A leucine on a helix, with lysine and arginine neighbours on either side, marks the middle of this binding site on a DUF2188 domain-containing protein from Rhizobiaceae. The binder is an antibody Fv.

Target, possibly one domain of the protein: MEKCFDIIPHSSGWIYVIDGKASASYPSYSLALKAARLHALRETDTLRRIVFRRQELNGQMIAVKPEGSRPAV

Starting design: VH: QVQLVQSGAEVKKPGASVKVSCKASGYQFLLQLIHWVRQAPGQGLEWMGRIVVGFDATKYAPRLQDRVTMTRDTSTSTVYMELSSLRSEDTAVYYCARADVDDDPSIDVWGQGTTVTVSS VL: DVVMTQSPLSLPVTLGQPASISCKSSQSLVDDDGDNYLNWFQQRPGQSPRRLIYNASTRASGVPDRFSGSGSGTDFTLKISRVEAEDVGVYYCMQNFQGPDTFGQGTRLEIK

The predicted pose of the binder on its target:
């Protein structure tokens, strides 16, 4: 079963959402993503079975890959 | 860049405990994933465990699980590894190392090492 | 645990000649995206380890281009195209595919 973290713009910054629960606010997308990855690593040995998505300006969610294979936008 | 600075060398007797510190200099201490790895004289590297600093979440190597504890102190940006019930075979250099979580989590920065000698 | 096996364990090399170190894993380290969770570390005498290669073939920052990594799945190779005196040390592969992270036994590279 895949876990999914959604990284979403929220009022004063960025949050991540997992299992319907929102995180604290982070001042940037990259910090929120980093925090989401660390949250996942509490319980698992690797991130390879975890899905991370970023919300774009139009509200659409796109998949996020490790730094070396990031989407262009 | 994160730098990892460890405490100094220790000489201990069998049955004692040792607590090695690793100060992580960097702006985002709570966003660090810190591993501990040891190396006995003339031997290879042995993973001991790791701590997800911001969540205070630990995982230990099964061989060491009953004797190792990893903690952190956010006020000093320092993680600790404590090994109890020391034996002569615990004589080793102990390293803390940071995993890079912006890519897949792999170890990318190492502390300078702390020599622990266990002798009668 | 994933067992990592290096060969050779001792590697005497003449200055300026190539060197090749093998690392084999007891299970596949490649994921569905083609990423290989295999890393190479160099430990010079008296120093802490430093990362050379991650993701099987990506050189870490500041690592000379004479170091290259290759392989996929269970078979991996570290190559040094022209060995220099500063390359003396022990080389370790490490997997981070499945916890606990595990290391190969090390390959001691020495100049003949």
């Amino acid at each position: 079963m895949e876990k999914c973290f959604d990284i979403i713009p929220h009022s004063s910054g960025w949050i991540y959402v997992i299992d319907g629960k929102a995180s604290a606010s982070y001042p940037s997308y990259s910090l929120a993503l980093k925090a989401a990855r660390l949250h996942a690593l509490r319980e698992t040995d690797t991130l390879r079975r975890i899905v991370f998505r970023r919300q774009e300006l139009n509200g659409q969610m796109i998949a996020v890959k490790p730094e070396g294979s990031r989407p262009a936008v | 860049q994160v730098q990892l600075v460890q405490s100094g060398a220790e000489v201990k007797k069998p049955g004692a405990s040792v607590k090695v510190s690793c100060k992580a200099s960097g702006y985002q201490f709570l966003l660090q994933l810190i591993h501990w790895v040891r190396q006995a004289p003339g031997q290879g590297l042995e993973w001991m465990g790791r701590i997800v600093v911001g969540f205070d979440a630990t995982k230990y190597a099964p061989r060491l699980q009953d004797r190792v504890t990893m903690t952190r102190d956010t006020s000093t940006s320092t993680v600790y590894m404590e090994l109890s019930s020391l034996r002569s075979e615990d004589t080793a250099v102990y390293y803390c190392a940071r995993a890079d979580v912006d890519d897949d989590p792999s170890i990318d920065v190492w502390g300078q090492g702390t020599t622990v000698t266990v002798s009668s | 645990d994933v067992v990592m096996t290096q060969s050779p364990l001792s590697l005497p090399v003449t200055l300026g000649q190539p060197a090749s170190i093998s690392c084999k894993s007891s299970q596949s380290l490649v994921d569905d995206d083609g990423d290989n969770y295999l890393n190479w570390f160099q430990q010079r005498p008296g120093q802490s380890p430093r990362r050379l290669i991650y993701n099987a073939s990506t050189r870490a920052s500041g690592v000379p281009d004479r170091f290259s990594g290759s392989g996929s799945g269970t078979d991996f190779t570290l190559k040094i195209s022209r060995v220099e005196a500063e390359d003396v040390g022990v080389y370790y592969c490490m997997q981070n595919f499945q916890g606990p992270d595990t290391f190969g036994q090390g390959t001691r590279l020495e100049i003949k």

Structures and outcomes here are model predictions, and experiments might show otherwise. Numbering is sequential along each chain. Binder residues are labelled heavy or light, and all others belong to the target.

At the start, heavy L31, heavy V52, heavy F55 and heavy V101 surround that leucine, L38. In the loop beyond the helix, D45 forms a salt bridge with heavy K59, and R48 lies against light F97. Each mutant is made from the incumbent, the best design so far.

Q: Is heavy D104G better, worse or the same as the starting design for binding?

A: Better, by prediction, and it becomes the incumbent. This CDR-H3 aspartate only grazes P66, and the glycine only grazes E67 and G68. Elsewhere, heavy D102 gains a salt bridge with R37, heavy K59 settles against D45 and light Y37 against E67, while some backbone hydrogen bonds go. Glycine may let the loop adjust, and it removes a negative charge near E67.

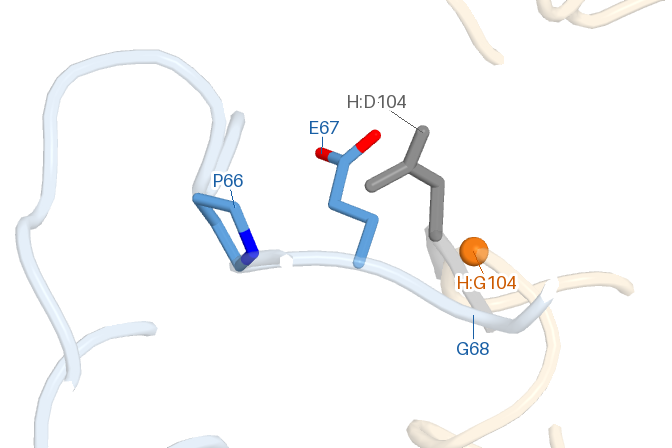
Heavy D104G beside target P66, E67 and G68, with the old side chain gray, the new residue orange and the target residues blue. The close-ups each come from a single predicted structure, whose polar contacts are dashed; the description keeps to bonds found in a majority of the models.

Q: Which bin does heavy D102S go in: stronger binder, weaker binder or no change?

A: Weaker binder, as modelled. The CDR-H3 aspartate forms salt bridges with K34 and R37, whereas serine makes just a backbone hydrogen bond with E67. Heavy D100 also loses its bridge to K34, leaving that lysine near the like charge of heavy R98. This basic stretch of helix seems to need an acidic partner.

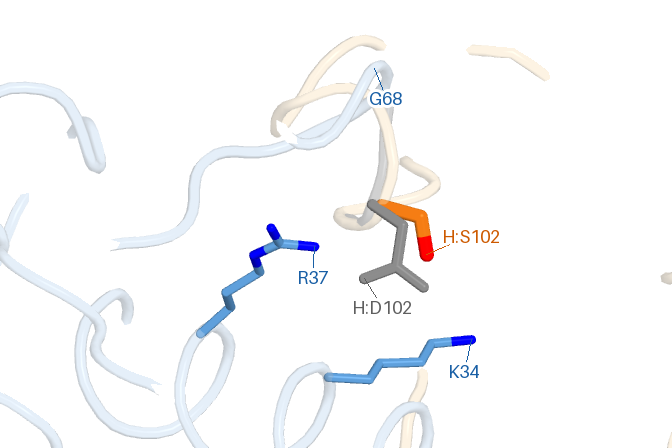
Heavy D102S with target K34, R37 and G68.

Q: How should heavy D102Y/light Y37F rank against the incumbent?

A: Far below it in predicted binding. Heavy Y102 rests on R70, abandoning the salt bridges to K34 and R37. In CDR-L1, light Y37 touches R48 and hydrogen-bonds to E67, but phenylalanine, lacking the hydroxyl, holds no lasting contact. The pose also shifts, and the damage cannot be divided between the swaps.

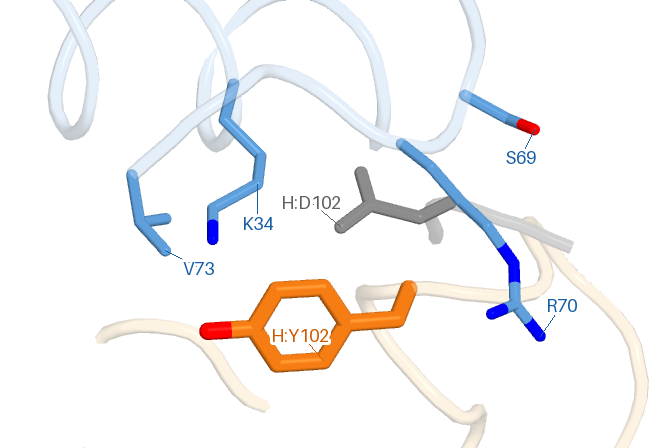
Heavy D102Y with target K34, S69, R70 and V73, the old binder laid onto the new pose.

Q: Is heavy K59H/D102Q worth making?

A: Probably not; binding is predicted to fall steeply. The swaps remove the CDR-H2 lysine that pairs with D45 and the aspartate that pairs with K34 and R37. The mutant cannot be placed reliably on the target, so its contacts are unknown. Losing charge pairs on separate parts of the site is a plausible cause.

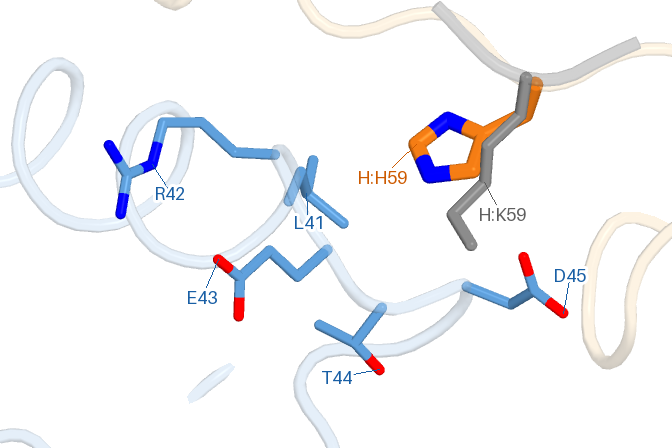
Heavy K59H with target L41 through D45, the mutant laid onto the earlier design's pose.

Q: Does heavy D102V bind better, worse or the same as the incumbent?

A: Worse, according to the prediction. Valine still leans on K34, and its backbone hydrogen-bonds to R37, but the salt bridges disappear, including that of heavy D100. New backbone bonds from heavy L31 and heavy V101 apparently do not make up for the missing charge.

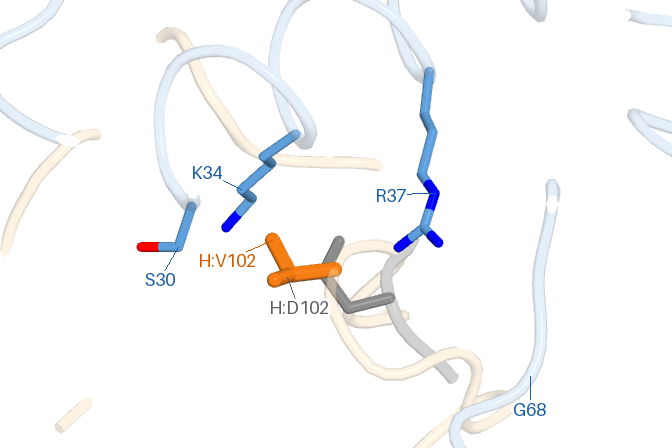
Heavy D102V with target S30, K34, R37 and G68.

Q: Does heavy V101D sort as a stronger binder, a weaker binder or no change?

A: A far weaker binder, as computed. This CDR-H3 valine nestles among K34, R37 and L38, while aspartate reaches only K34. The salt bridges of heavy D100 and heavy D102 also break. Another acid might look suited to a basic patch, but it probably costs nonpolar packing and crowds the loop with negative charge.

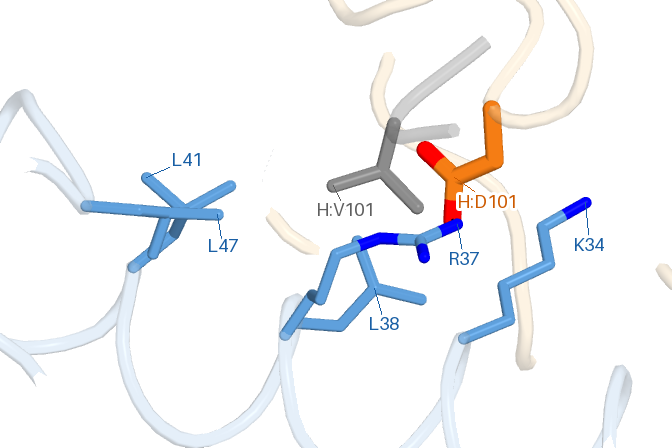
Heavy V101D with target K34, R37, L38, L41 and L47.

Q: Where does heavy V101I/light G99M rank against the incumbent?

A: About level in predicted binding, so neither swap is kept. Isoleucine retains the valine's contacts and extends to L41 and L47. In CDR-L3, methionine lies against D45, which glycine hardly reached. The added contact brings no evident gain, though opposing effects of the swaps cannot be excluded.

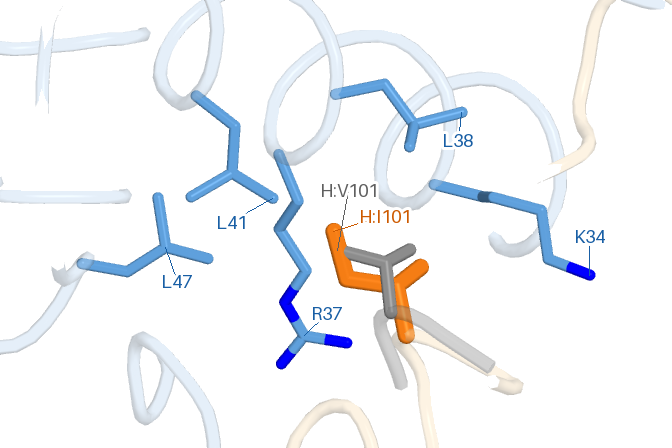
Heavy V101I with target K34, R37, L38, L41 and L47.

Q: What about light G34K, is that worth it?

A: Not for binding; little change is expected, and the incumbent stays. Neither glycine nor lysine at this CDR-L1 position keeps in touch with the target, so the new charge presumably has little to act on.

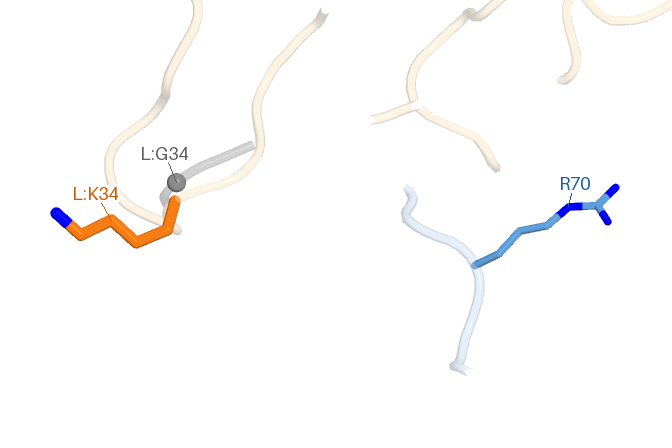
Light G34K with target R70.

Q: Is heavy Y27F/V52I better, worse or the same as the incumbent?

A: Better in the model, and both swaps carry forward. In CDR-H2, isoleucine keeps the valine's hold on L38 and L41 and adds R42. Heavy R50 trades hydrogen bonds to the target backbone for a salt bridge with D45, heavy L33 meets L41, and light D31 meets R48. Heavy position 27, in CDR-H1, has no stable target contact either way. Fuller packing on the helix is a likely explanation, but neither swap is tested alone.

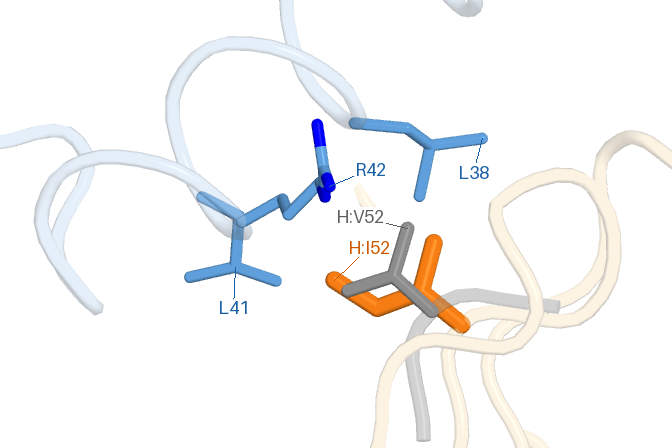
Heavy V52I with target L38, L41 and R42.

Q: Stronger binder, weaker binder or no change: where does heavy Q28F/light F97E belong?

A: Weaker binder is the prediction. Heavy F28, in CDR-H1, rests on target L31, which glutamine only brushed. Light E97, in CDR-L3, gains a salt bridge with R48 but gives up the backbone hydrogen bond to it. Heavy D103 pairs with R70, while light D31 leaves R48, light D33 leaves K65 and heavy L33 leaves L41. An aromatic ring may suit the flat face of R48 better than an acid does, although either swap could be responsible.

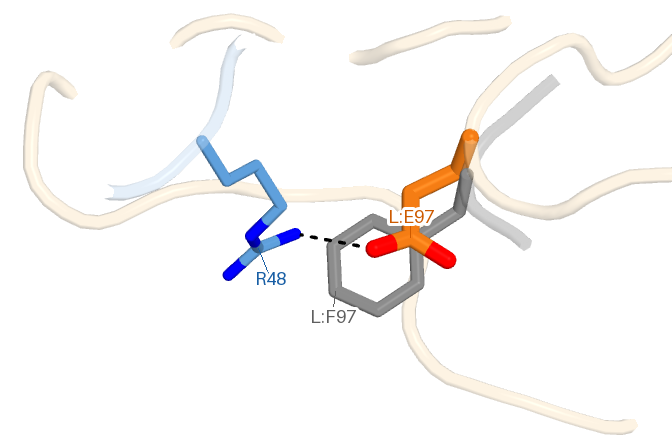
Light F97E with target R48.

Q: How should heavy R50K be ranked against the incumbent?

A: Below it, as modelled. The CDR-H2 arginine forms a salt bridge with D45, but lysine merely skims T44 and D45, and heavy K59 loses its packing there too. The charge is unchanged, which suggests that arginine's reach and broad hydrogen-bonding tip matter.

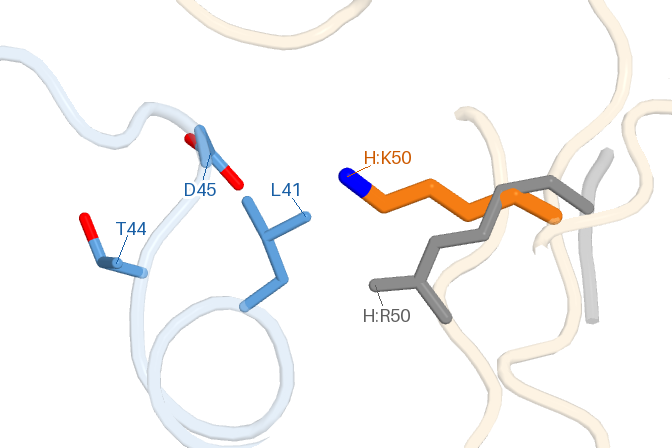
Heavy R50K with target L41, T44 and D45.

Q: Would heavy F55Y be worthwhile?

A: Probably not; a drop in binding is predicted. This CDR-H2 ring sits against L38, H39 and R42 in both forms, and tyrosine adds a hydrogen bond to Y16. The contacts do not explain the loss, though partly burying a hydroxyl can cost more than its bond returns.

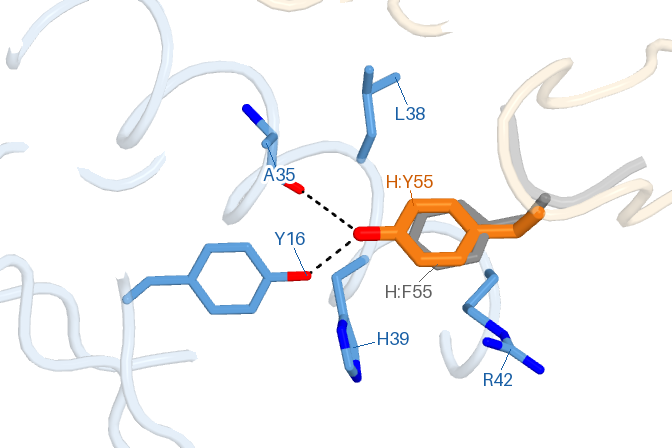
Heavy F55Y with target Y16, A35, L38, H39 and R42.

Q: Is heavy K59Y/light Y37W better, worse or the same for binding?

A: Far worse, by prediction. Heavy Y59 lies on T44, with no salt bridge to D45. Light W37 touches L41, where the tyrosine touched R48 and hydrogen-bonded to E67. The antibody adopts a different pose, so the new contacts probably reflect a disrupted fit. Lost charge, added bulk or both could be the cause.

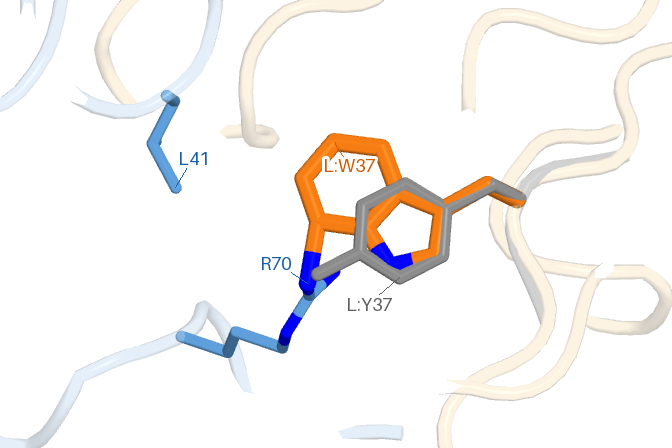
Light Y37W with target L41 and R70, the old binder laid onto the new pose.

Q: Which bin suits heavy D102G: stronger binder, weaker binder or no change?

A: Weaker binder, in the computed ranking. Glycine offers R37 a backbone hydrogen bond but cannot form salt bridges with it or K34. Serine, valine and glycine differ in polarity and flexibility, yet each falls short here, which points to the aspartate's charge.

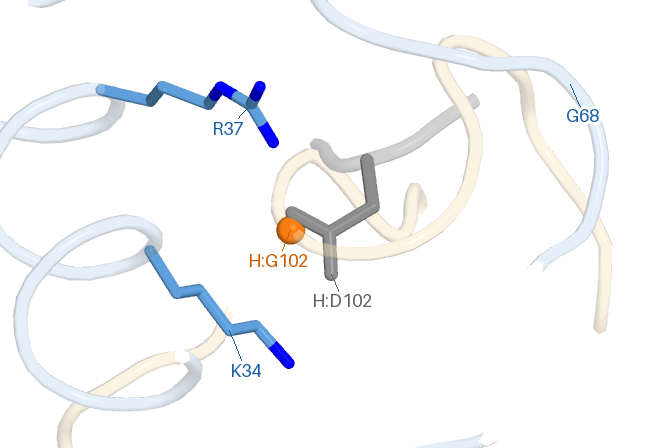
Heavy D102G with target K34, R37 and G68.

Q: Where should heavy G54I/light G99L stand against the incumbent?

A: Above it in predicted binding, and this mutant takes over. Neither glycine has a steady target contact. Light L99 now presses on D45, while heavy I54, in CDR-H2, just brushes Y26 and L38. Heavy P105 gains contact with L41 as heavy L33 loses it, and light D33 parts from K65. The side chains may fill space at the rim, but neither earns the credit alone: light M99 also reached D45, in a mutant that gained nothing.

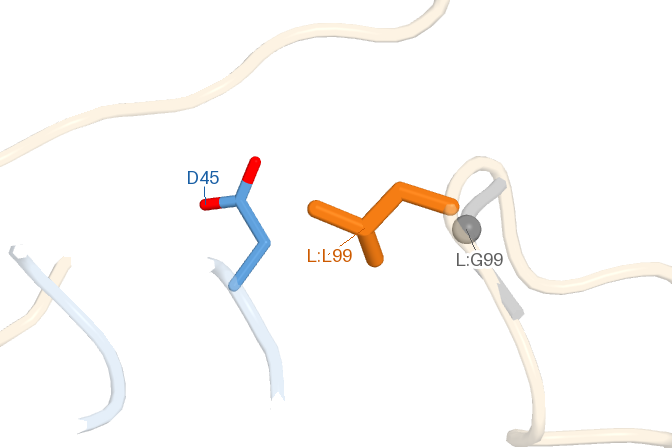
Light G99L with target D45.

Q: Is heavy L31D/light Y37V worth a try?

A: Probably not; a large loss of binding is expected. Heavy L31, in CDR-H1, spans target L31, K34, A35 and L38, whereas aspartate keeps only K34, albeit with a salt bridge. Light V37 touches L47 in place of R48. The pose shifts, and despite some new light-chain contacts, heavy R50 loses its bridge to D45. The new charge pair seems a poor exchange for the lost packing, though the swaps are not separated.

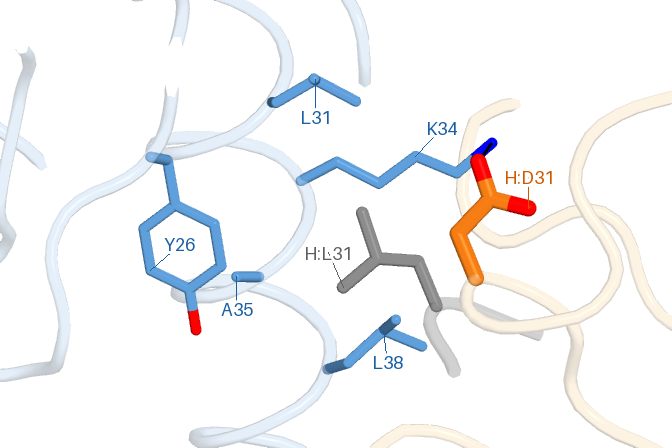
Heavy L31D with target Y26, L31, K34, A35 and L38.

The best design overall carries heavy Y27F/V52I/G54I/D104G and light G99L. Its predicted binding ranks far above the start, and its interface is modelled with confidence.

Final design: VH: QVQLVQSGAEVKKPGASVKVSCKASGFQFLLQLIHWVRQAPGQGLEWMGRIIVIFDATKYAPRLQDRVTMTRDTSTSTVYMELSSLRSEDTAVYYCARADVDDGPSIDVWGQGTTVTVSS VL: DVVMTQSPLSLPVTLGQPASISCKSSQSLVDDDGDNYLNWFQQRPGQSPRRLIYNASTRASGVPDRFSGSGSGTDFTLKISRVEAEDVGVYYCMQNFQLPDTFGQGTRLEIK

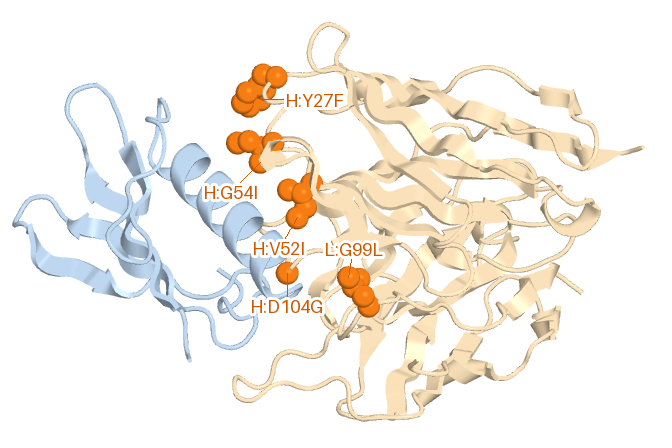
The final complex, with the target pale blue, the binder pale orange and the side chains that differ from the start as orange spheres.

For this target, the predictions favor nonpolar packing around L38 with matched charges on either side. Heavy L31, heavy I52, heavy F55 and heavy V101 cover the helix. Acidic heavy D100 pairs with K34, and heavy D102 with K34 and R37, while basic heavy R50 and heavy K59 pair with D45. Aromatic light Y37 and light F97 lie against R48. Glycine is favored over aspartate at heavy 104, and heavy I54 and light L99 are favored as a pair.

The predictions argue against removing the charge at heavy 102, putting an acid at heavy 101, and even the conservative swaps heavy R50K and heavy F55Y. Replacing heavy L31, heavy K59, light Y37 or light F97 also looks risky, though that evidence comes only from paired swaps.